The target is a DUF6176 family protein.

Target sequence: MVDVVLVRQPIEPGETERARELLSGARDALGDDEVVGLIQREGVYTESAFLEETDDGDYVVYYIEAEDGERVYEVFQDIVDDPDDELIREFTEVMAGEPTVADVDLLYHLVNPERPRSLPE

Starting minibinder sequence: SLIDLLRLGFKYAKQGRKKEAIATYSELIEEASKDPSNPARYLGGLASVAKTLAAGKKLTREQMAYAVQFRFLMRLNLKRR

Predicted complex (target, then binder):
Amino acid sequence: MVDVVLVRQPIEPGETERARELLSGARDALGDDEVVGLIQREGVYTESAFLEETDDGDYVVYYIEAEDGERVYEVFQDIVDDPDDELIREFTEVMAGEPTVADVDLLYHLVNPERPRSLPE
Amino acid sequence: SLIDLLRLGFKYAKQGRKKEAIATYSELIEEASKDPSNPARYLGGLASVAKTLAAGKKLTREQMAYAVQFRFLMRLNLKRR
Repeated sequence: MVDVVLVRQPIEPGETERARELLSGARDALGDDEVVGLIQREGVYTESAFLEETDDGDYVVYYIEAEDGERVYEVFQDIVDDPDDELIREFTEVMAGEPTVADVDLLYHLVNPERPRSLPE
Repeated sequence: SLIDLLRLGFKYAKQGRKKEAIATYSELIEEASKDPSNPARYLGGLASVAKTLAAGKKLTREQMAYAVQFRFLMRLNLKRR
């Protein structure tokens, strides 16, 4: 069974480039065996983050395909470590307002069987 | 500070001290509710997620949205160490 999690987070006005840099940092982490192990424990099949620019403001959009959407959050307790204060501060300065979870139904999903499966390339 | 309370709650939870973790998160949520700033709102949301999980309960949709953000934040934290 495949669950979809779609989250939309407003970005603080004027902070879009900081958000872009912060999100790009996550891409660099995906070459790490520890991060891959976390994704596997979460049961995540794919994860994407998008920067959405609109007339009403900018947003980060997360799209996650997982075996079980609720299991994704079970890793929370296992991966929580002593957080970097500077990182927390930067994150909370960039993200404005409340994130929302979209109530979506997956209508169809097509995967090219020749899609590369290697991380990070 | 709110960040200090969050870190203390995480330490208690990691040690298996659920009652202390829940109490710490509750204090954070209360203090955050007095501050309308965006950082305080976010820390309150993260603490709410952590408290619910420590109590063995399922997250609400609103909490899930915060949890996705926190999970991303923790991945960045791994890179920076």

All structures and binding outcomes described here are computational predictions, and none comes from an experiment.

## Trial 1: Phe10→Met

Phe10, in helix 1 of the binder, rests against the target's Phe76, Val80 and Pro83. Replacing it with methionine leaves predicted binding unchanged. Met10 keeps Val80 and Pro83 but loses Phe76, suggesting that a flexible nonpolar chain can stand in for the ring. The starting design remains the incumbent, the best design so far.

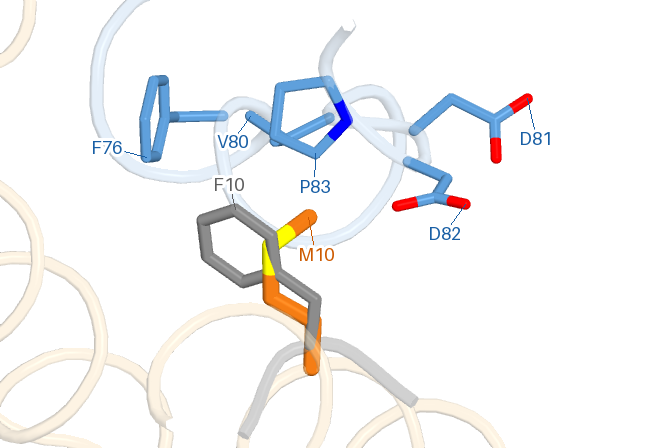
Phe10→Met, with the old side chain in gray, the new one in orange and target residues, including Phe76, Val80 and Pro83, in blue. Only one of the repeated predictions is pictured each time, with dashes for its possible hydrogen bonds; a bond that most other predictions lack is treated as absent in the text.

## Trial 2: Ile3→Val and Gly44→Ser

Ile3→Val shortens a helix 1 residue touching target Asp85 and Ile88, while Gly44→Ser alters a helix 3 position with no consistent target contact. The pair is predicted to be neutral and is not kept. Val3 reaches the same partners and Ser44 gains none, which may explain the tolerance.

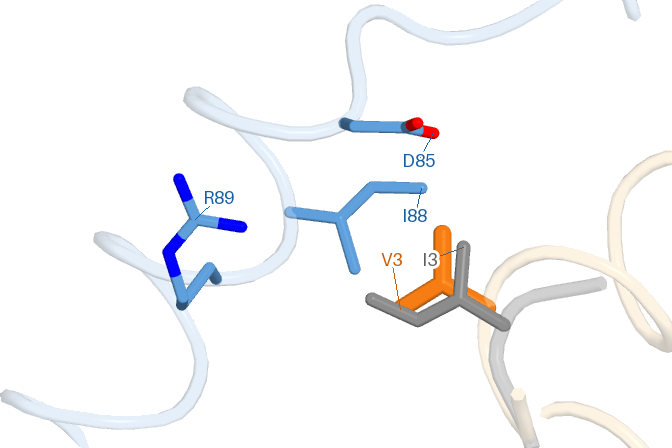
Ile3→Val beside target Asp85, Ile88 and Arg89.

## Trial 3: Tyr66→Phe

This substitution removes the hydroxyl from a helix 4 ring lying against target Pro99. Predicted binding is unchanged, and the incumbent stands. Phe66 still meets Pro99, so the contact appears to depend on the ring.

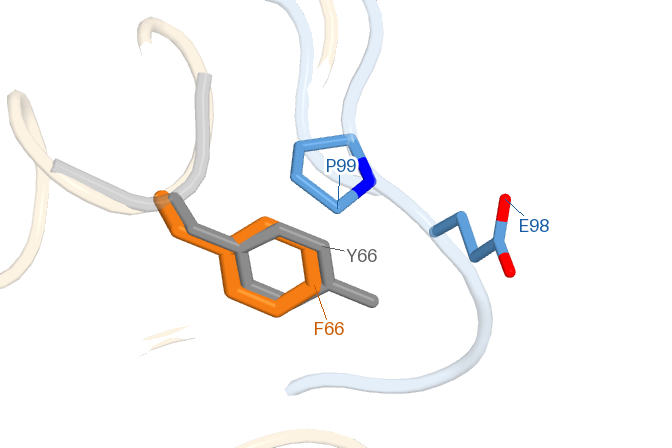
Tyr66→Phe with target Glu98 and Pro99.

## Trial 4: Arg41→Asn and Glu62→His

The binder's Arg41, in helix 3, only grazes target Gly97 and Glu98, and its Glu62, in helix 4, sits near the like charge of Glu98. With asparagine and histidine in their places, the variant ranks level with the incumbent and is set aside. Asn41 stays peripheral, while His62 touches Glu98. Any relief of repulsion may be small, or offset by hydrogen bonds lost from binder Asn38 and Tyr42.

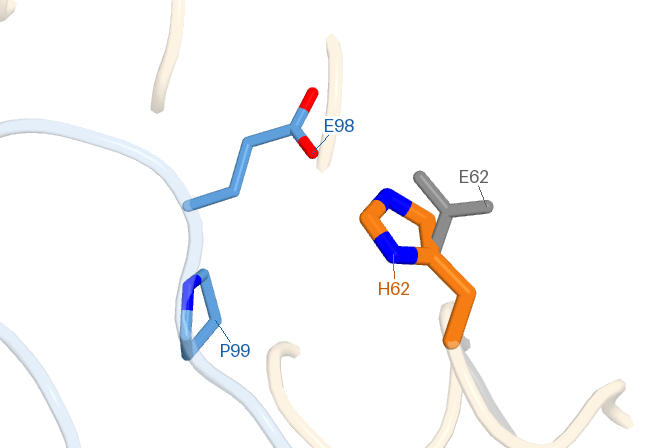
Glu62→His near target Glu98 and Pro99.

## Trial 5: Pro39→Tyr

Pro39, in binder helix 3, contacts target Thr92. With tyrosine in its place, predicted binding is greatly improved, and the variant becomes the incumbent. Tyr39 lies along Asp85, Ile88 and Arg89 of a target helix and hydrogen-bonds to Asp85. The likely advantage is a ring that covers surface beyond proline's reach and carries a hydroxyl suited to the carboxylate. Binder Arg41 also gains a hydrogen bond to the backbone of target Gly97.

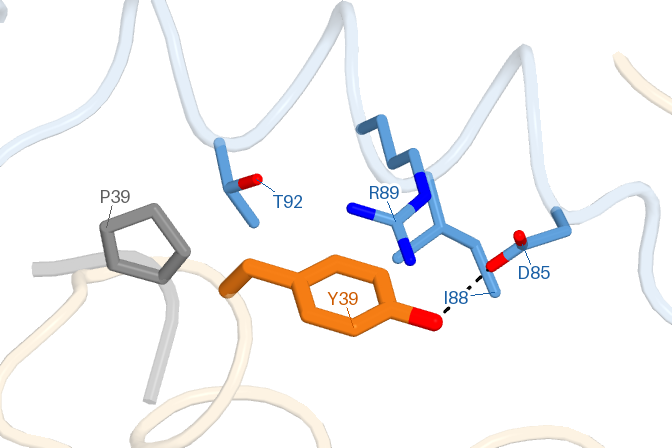
Pro39→Tyr with target Asp85, Ile88, Arg89 and Thr92.

## Trial 6: Glu62→Gln

Glutamine removes the charge of binder Glu62, which has no persistent target contact in the new incumbent. The substitution is predicted to be neutral and is not carried forward. Gln62 hydrogen-bonds to target Glu98, but binder Arg41 and Tyr66 lose their polar links to that residue, so the effects may cancel.

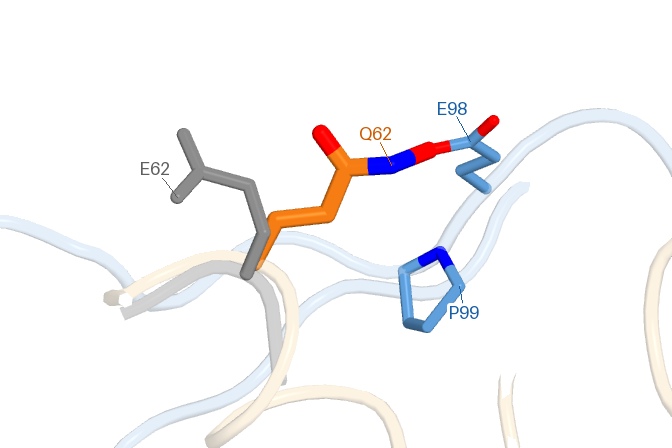
Glu62→Gln beside target Glu98 and Pro99.

## Trial 7: Ile3→Arg and Tyr39→Lys

Positive charges replace binder Ile3, which touches target Pro83 and Asp85, and binder Tyr39, which spans Asp85, Ile88 and Arg89. The variant is predicted to bind more weakly and is dropped. Arg3 forms salt bridges with target Asp82 and Asp85, whereas Lys39 touches only Thr92. Losing the tyrosine's contacts plausibly outweighs the new charge pairs, although the substitutions are not tested separately.

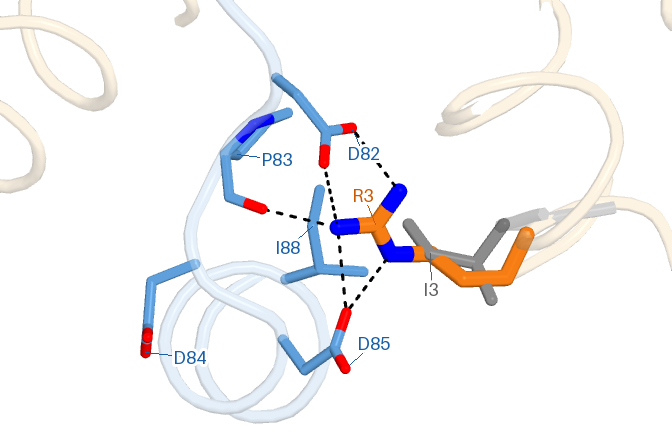
Ile3→Arg near target Asp82, Pro83 and Asp85, with the old binder laid onto the new pose.

## Trial 8: Ile3→Val and Phe10→Met

Two earlier substitutions are combined in helix 1, where Ile3 meets target Pro83 and Asp85, and Phe10 meets target Phe76, Val80 and Pro83. The variant ranks alongside the incumbent, which stays. Val3 retains Asp85, and Met10 retains Val80 and Pro83, so the contacts given up seem dispensable.

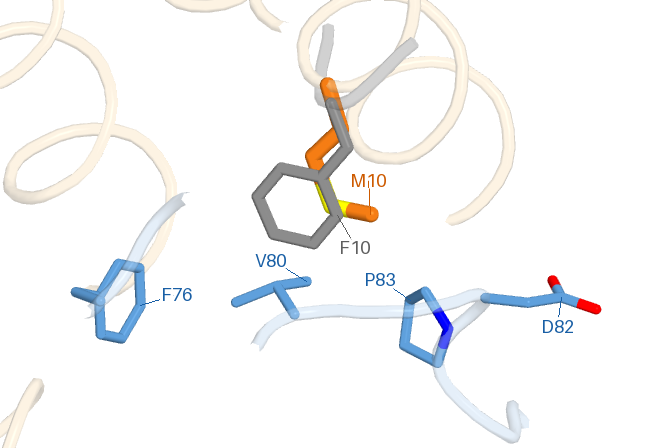
Phe10→Met with target Phe76, Val80 and Pro83.

## Trial 9: Leu73→Phe

Leu73, in binder helix 4, sits against the nonpolar Leu87, Ile88 and Phe91 of the target. Phenylalanine here leaves predicted binding unchanged, so leucine is retained. The ring meets the same residues, and the patch apparently accepts the extra bulk without rewarding it.

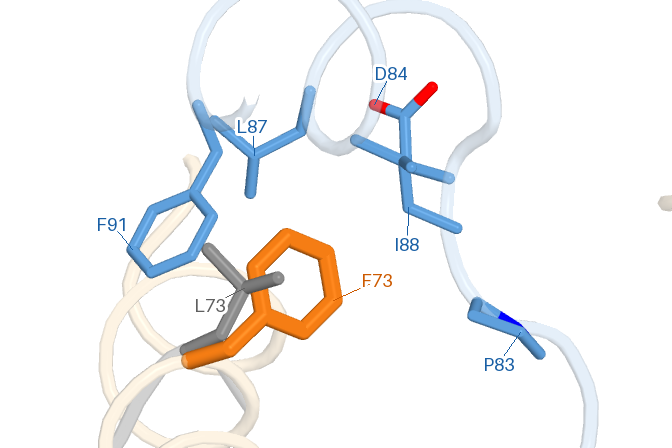
Leu73→Phe among target Leu87, Ile88 and Phe91.

## Trial 10: Leu46→Trp

Tryptophan replaces Leu46, a helix 3 residue that only brushes target Phe76. This variant ranks higher and becomes the incumbent, carrying Tyr39 with it. Trp46 reaches target Ile88, probably because the larger ring spans a gap that leucine cannot. Nearby shifts may also matter: binder Tyr42 regains a hydrogen bond to target Gln9, while binder Arg41 lets go of Gly97 and Glu98.

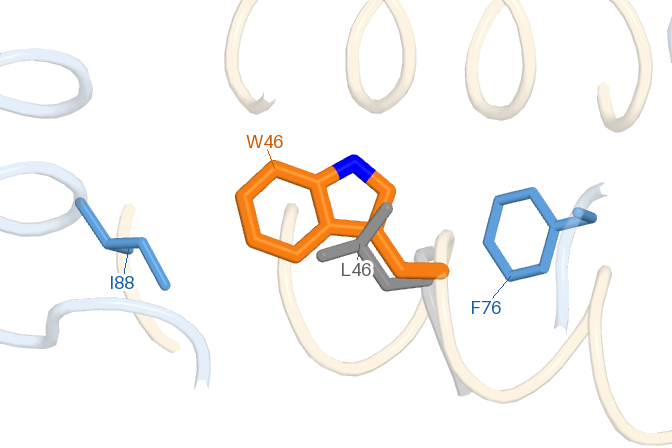
Leu46→Trp with target Phe76 and Ile88.

## Trial 11: Val68→Leu

Val68, in binder helix 4, nestles against the target's strand residues Val7, Tyr62 and Ile64 and its helical Tyr73. Lengthening it to leucine reduces predicted binding, and valine stays. Leu68 keeps Val7 and Tyr73 and reaches Val5, but loses Tyr62 and Ile64. Both side chains are nonpolar, so shape is the likely cause.

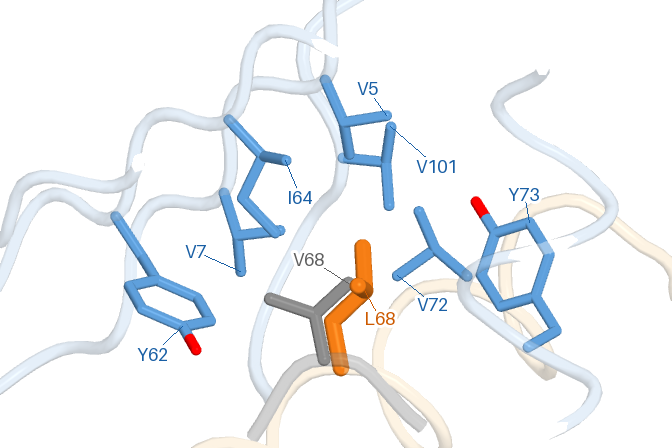
Val68→Leu among target Val5, Val7, Tyr62, Ile64 and Tyr73.

## Trial 12: Gln69→Glu

Gln69, also in binder helix 4, hydrogen-bonds to target Gln9 and lies against Phe91 and Pro99. Exchanging its amide for a carboxylate is predicted to be strongly deleterious, and the incumbent stands. Glu69 holds no stable target contact, and the binder shifts on the target. Glutamate has nearly the same shape, so the penalty probably comes from losing a hydrogen-bond donor and placing a charge among nonpolar neighbors.

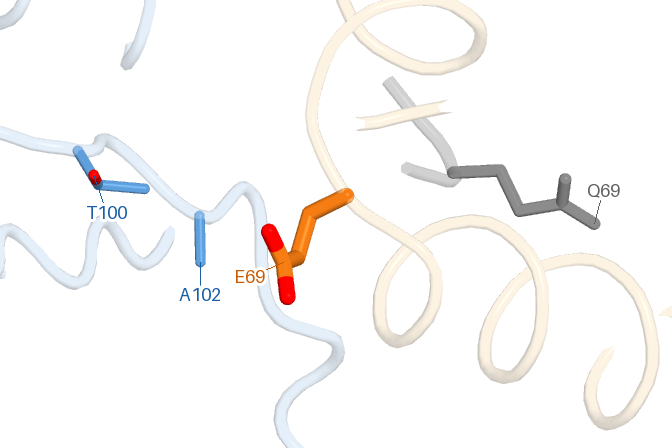
Gln69→Glu near target Thr100 and Ala102, with the old binder laid onto the new pose.

## Trial 13: Val49→Ile and Lys79→Arg

Val49→Ile enlarges a helix 3 residue touching target Phe76. Lys79→Arg changes a helix 4 residue that contacts target Gly25 and forms a salt bridge with Asp28. The pair ranks lower and is not kept. Arg79 retains Gly25 but loses the salt bridge, and although Ile49 still meets Phe76, binder Ala50 no longer does. Crowding, the lost charge pair or both could be responsible.

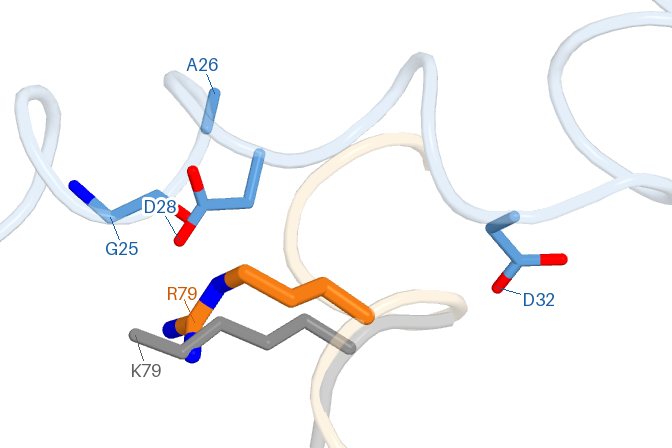
Lys79→Arg beside target Gly25, Ala26 and Asp28.

## Trial 14: Ile3→Leu

Binder Ile3, next to target Pro83 and Asp85, is exchanged for its isomer. Predicted binding is unchanged, and isoleucine stays. Leu3 keeps both partners and adds target Ile88, which suggests that the exact nonpolar shape matters little here.

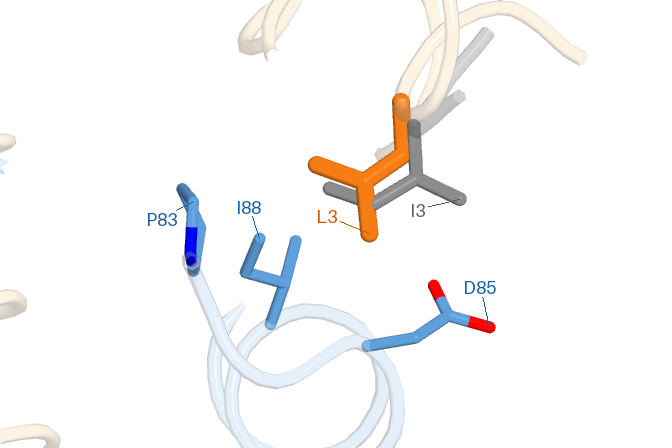
Ile3→Leu with target Pro83, Asp85 and Ile88.

## Trial 15: Ala50→Lys

The methyl group of Ala50, in binder helix 3, rests on target Phe76. With lysine there, the variant ranks far lower and is discarded. It cannot be placed on the target with confidence, so its contacts are unknown. A long, charged chain may simply not fit so close to the aromatic ring.

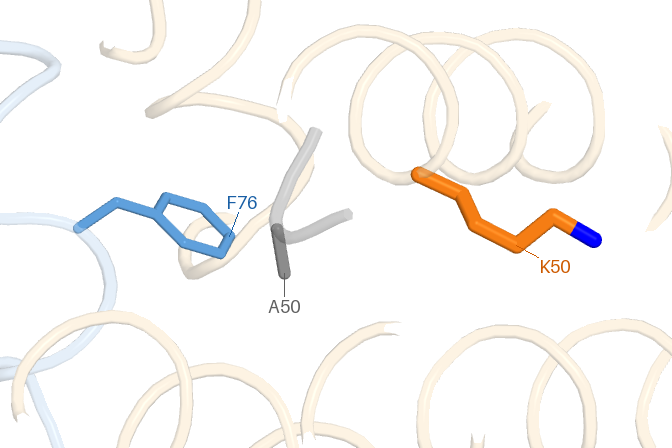
Ala50→Lys beside target Phe76, with the variant laid onto the earlier design's pose.

## Trial 16: Phe10→Met and Leu43→Met

Methionine replaces both binder Phe10, now touching target Phe76 and Pro83, and Leu43, a helix 3 residue with no lasting target contact. Together the substitutions are predicted to be beneficial, and both are kept. Met10 preserves the ring's partners, while Met43 reaches target Ile88. Since Phe10→Met is neutral in earlier backgrounds, the new Ile88 contact is a plausible explanation, but no variant isolates Leu43→Met.

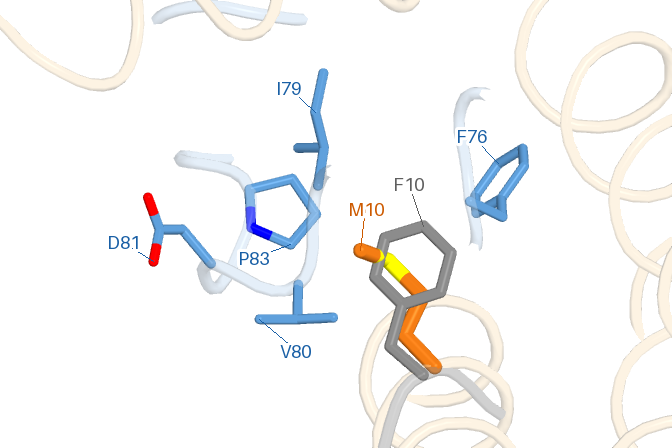
Phe10→Met near target Phe76, Ile79, Val80 and Pro83.

## The final design and the target's preferences

The best design overall carries Phe10→Met, Pro39→Tyr, Leu43→Met and Leu46→Trp. It is predicted to bind far more tightly than the start, and its interface is modelled with confidence.

Final sequence: SLIDLLRLGMKYAKQGRKKEAIATYSELIEEASKDPSNYARYMGGWASVAKTLAAGKKLTREQMAYAVQFRFLMRLNLKRR

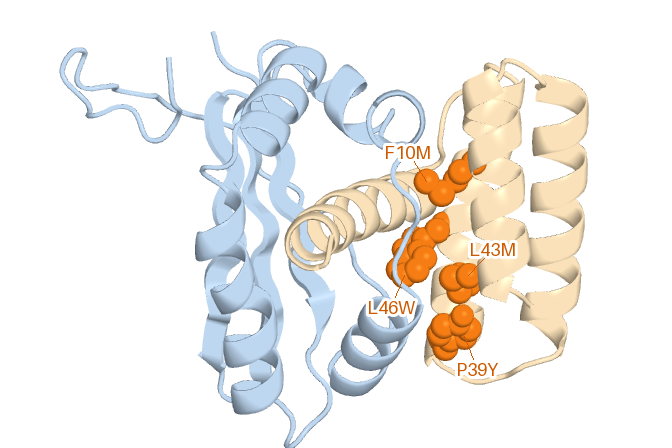
The whole final complex, with the target in pale blue, the binder in pale orange and side chains that differ from the start as orange spheres.

The predictions favor a binder whose helix 3 covers the surface around target Ile88 with large, mostly nonpolar side chains. Every improved variant adds a contact there: tyrosine at binder position 39, which also hydrogen-bonds to target Asp85, tryptophan at 46 and, less certainly, methionine at 43. Where the same helix faces target Phe76, small side chains are preferred, namely alanine at 50 and possibly valine at 49.

On binder helix 4, the predictions favor a compact valine at 68 against the target's strands and a neutral glutamine at 69 to pair with target Gln9. Position 73 accepts leucine or phenylalanine. In the model, binder Phe72 and Leu76 add nonpolar contacts, and binder Arg71 and Arg75 form salt bridges with target Glu42, although no trial varies them.

Binder positions 3, 10, 62 and 66 tolerate moderate changes. The changes predicted to be worth avoiding are lysine at 50 and glutamate at 69 above all, followed by leucine at 68 and, on the evidence of paired substitutions only, giving up Tyr39 or the salt bridge between binder Lys79 and target Asp28.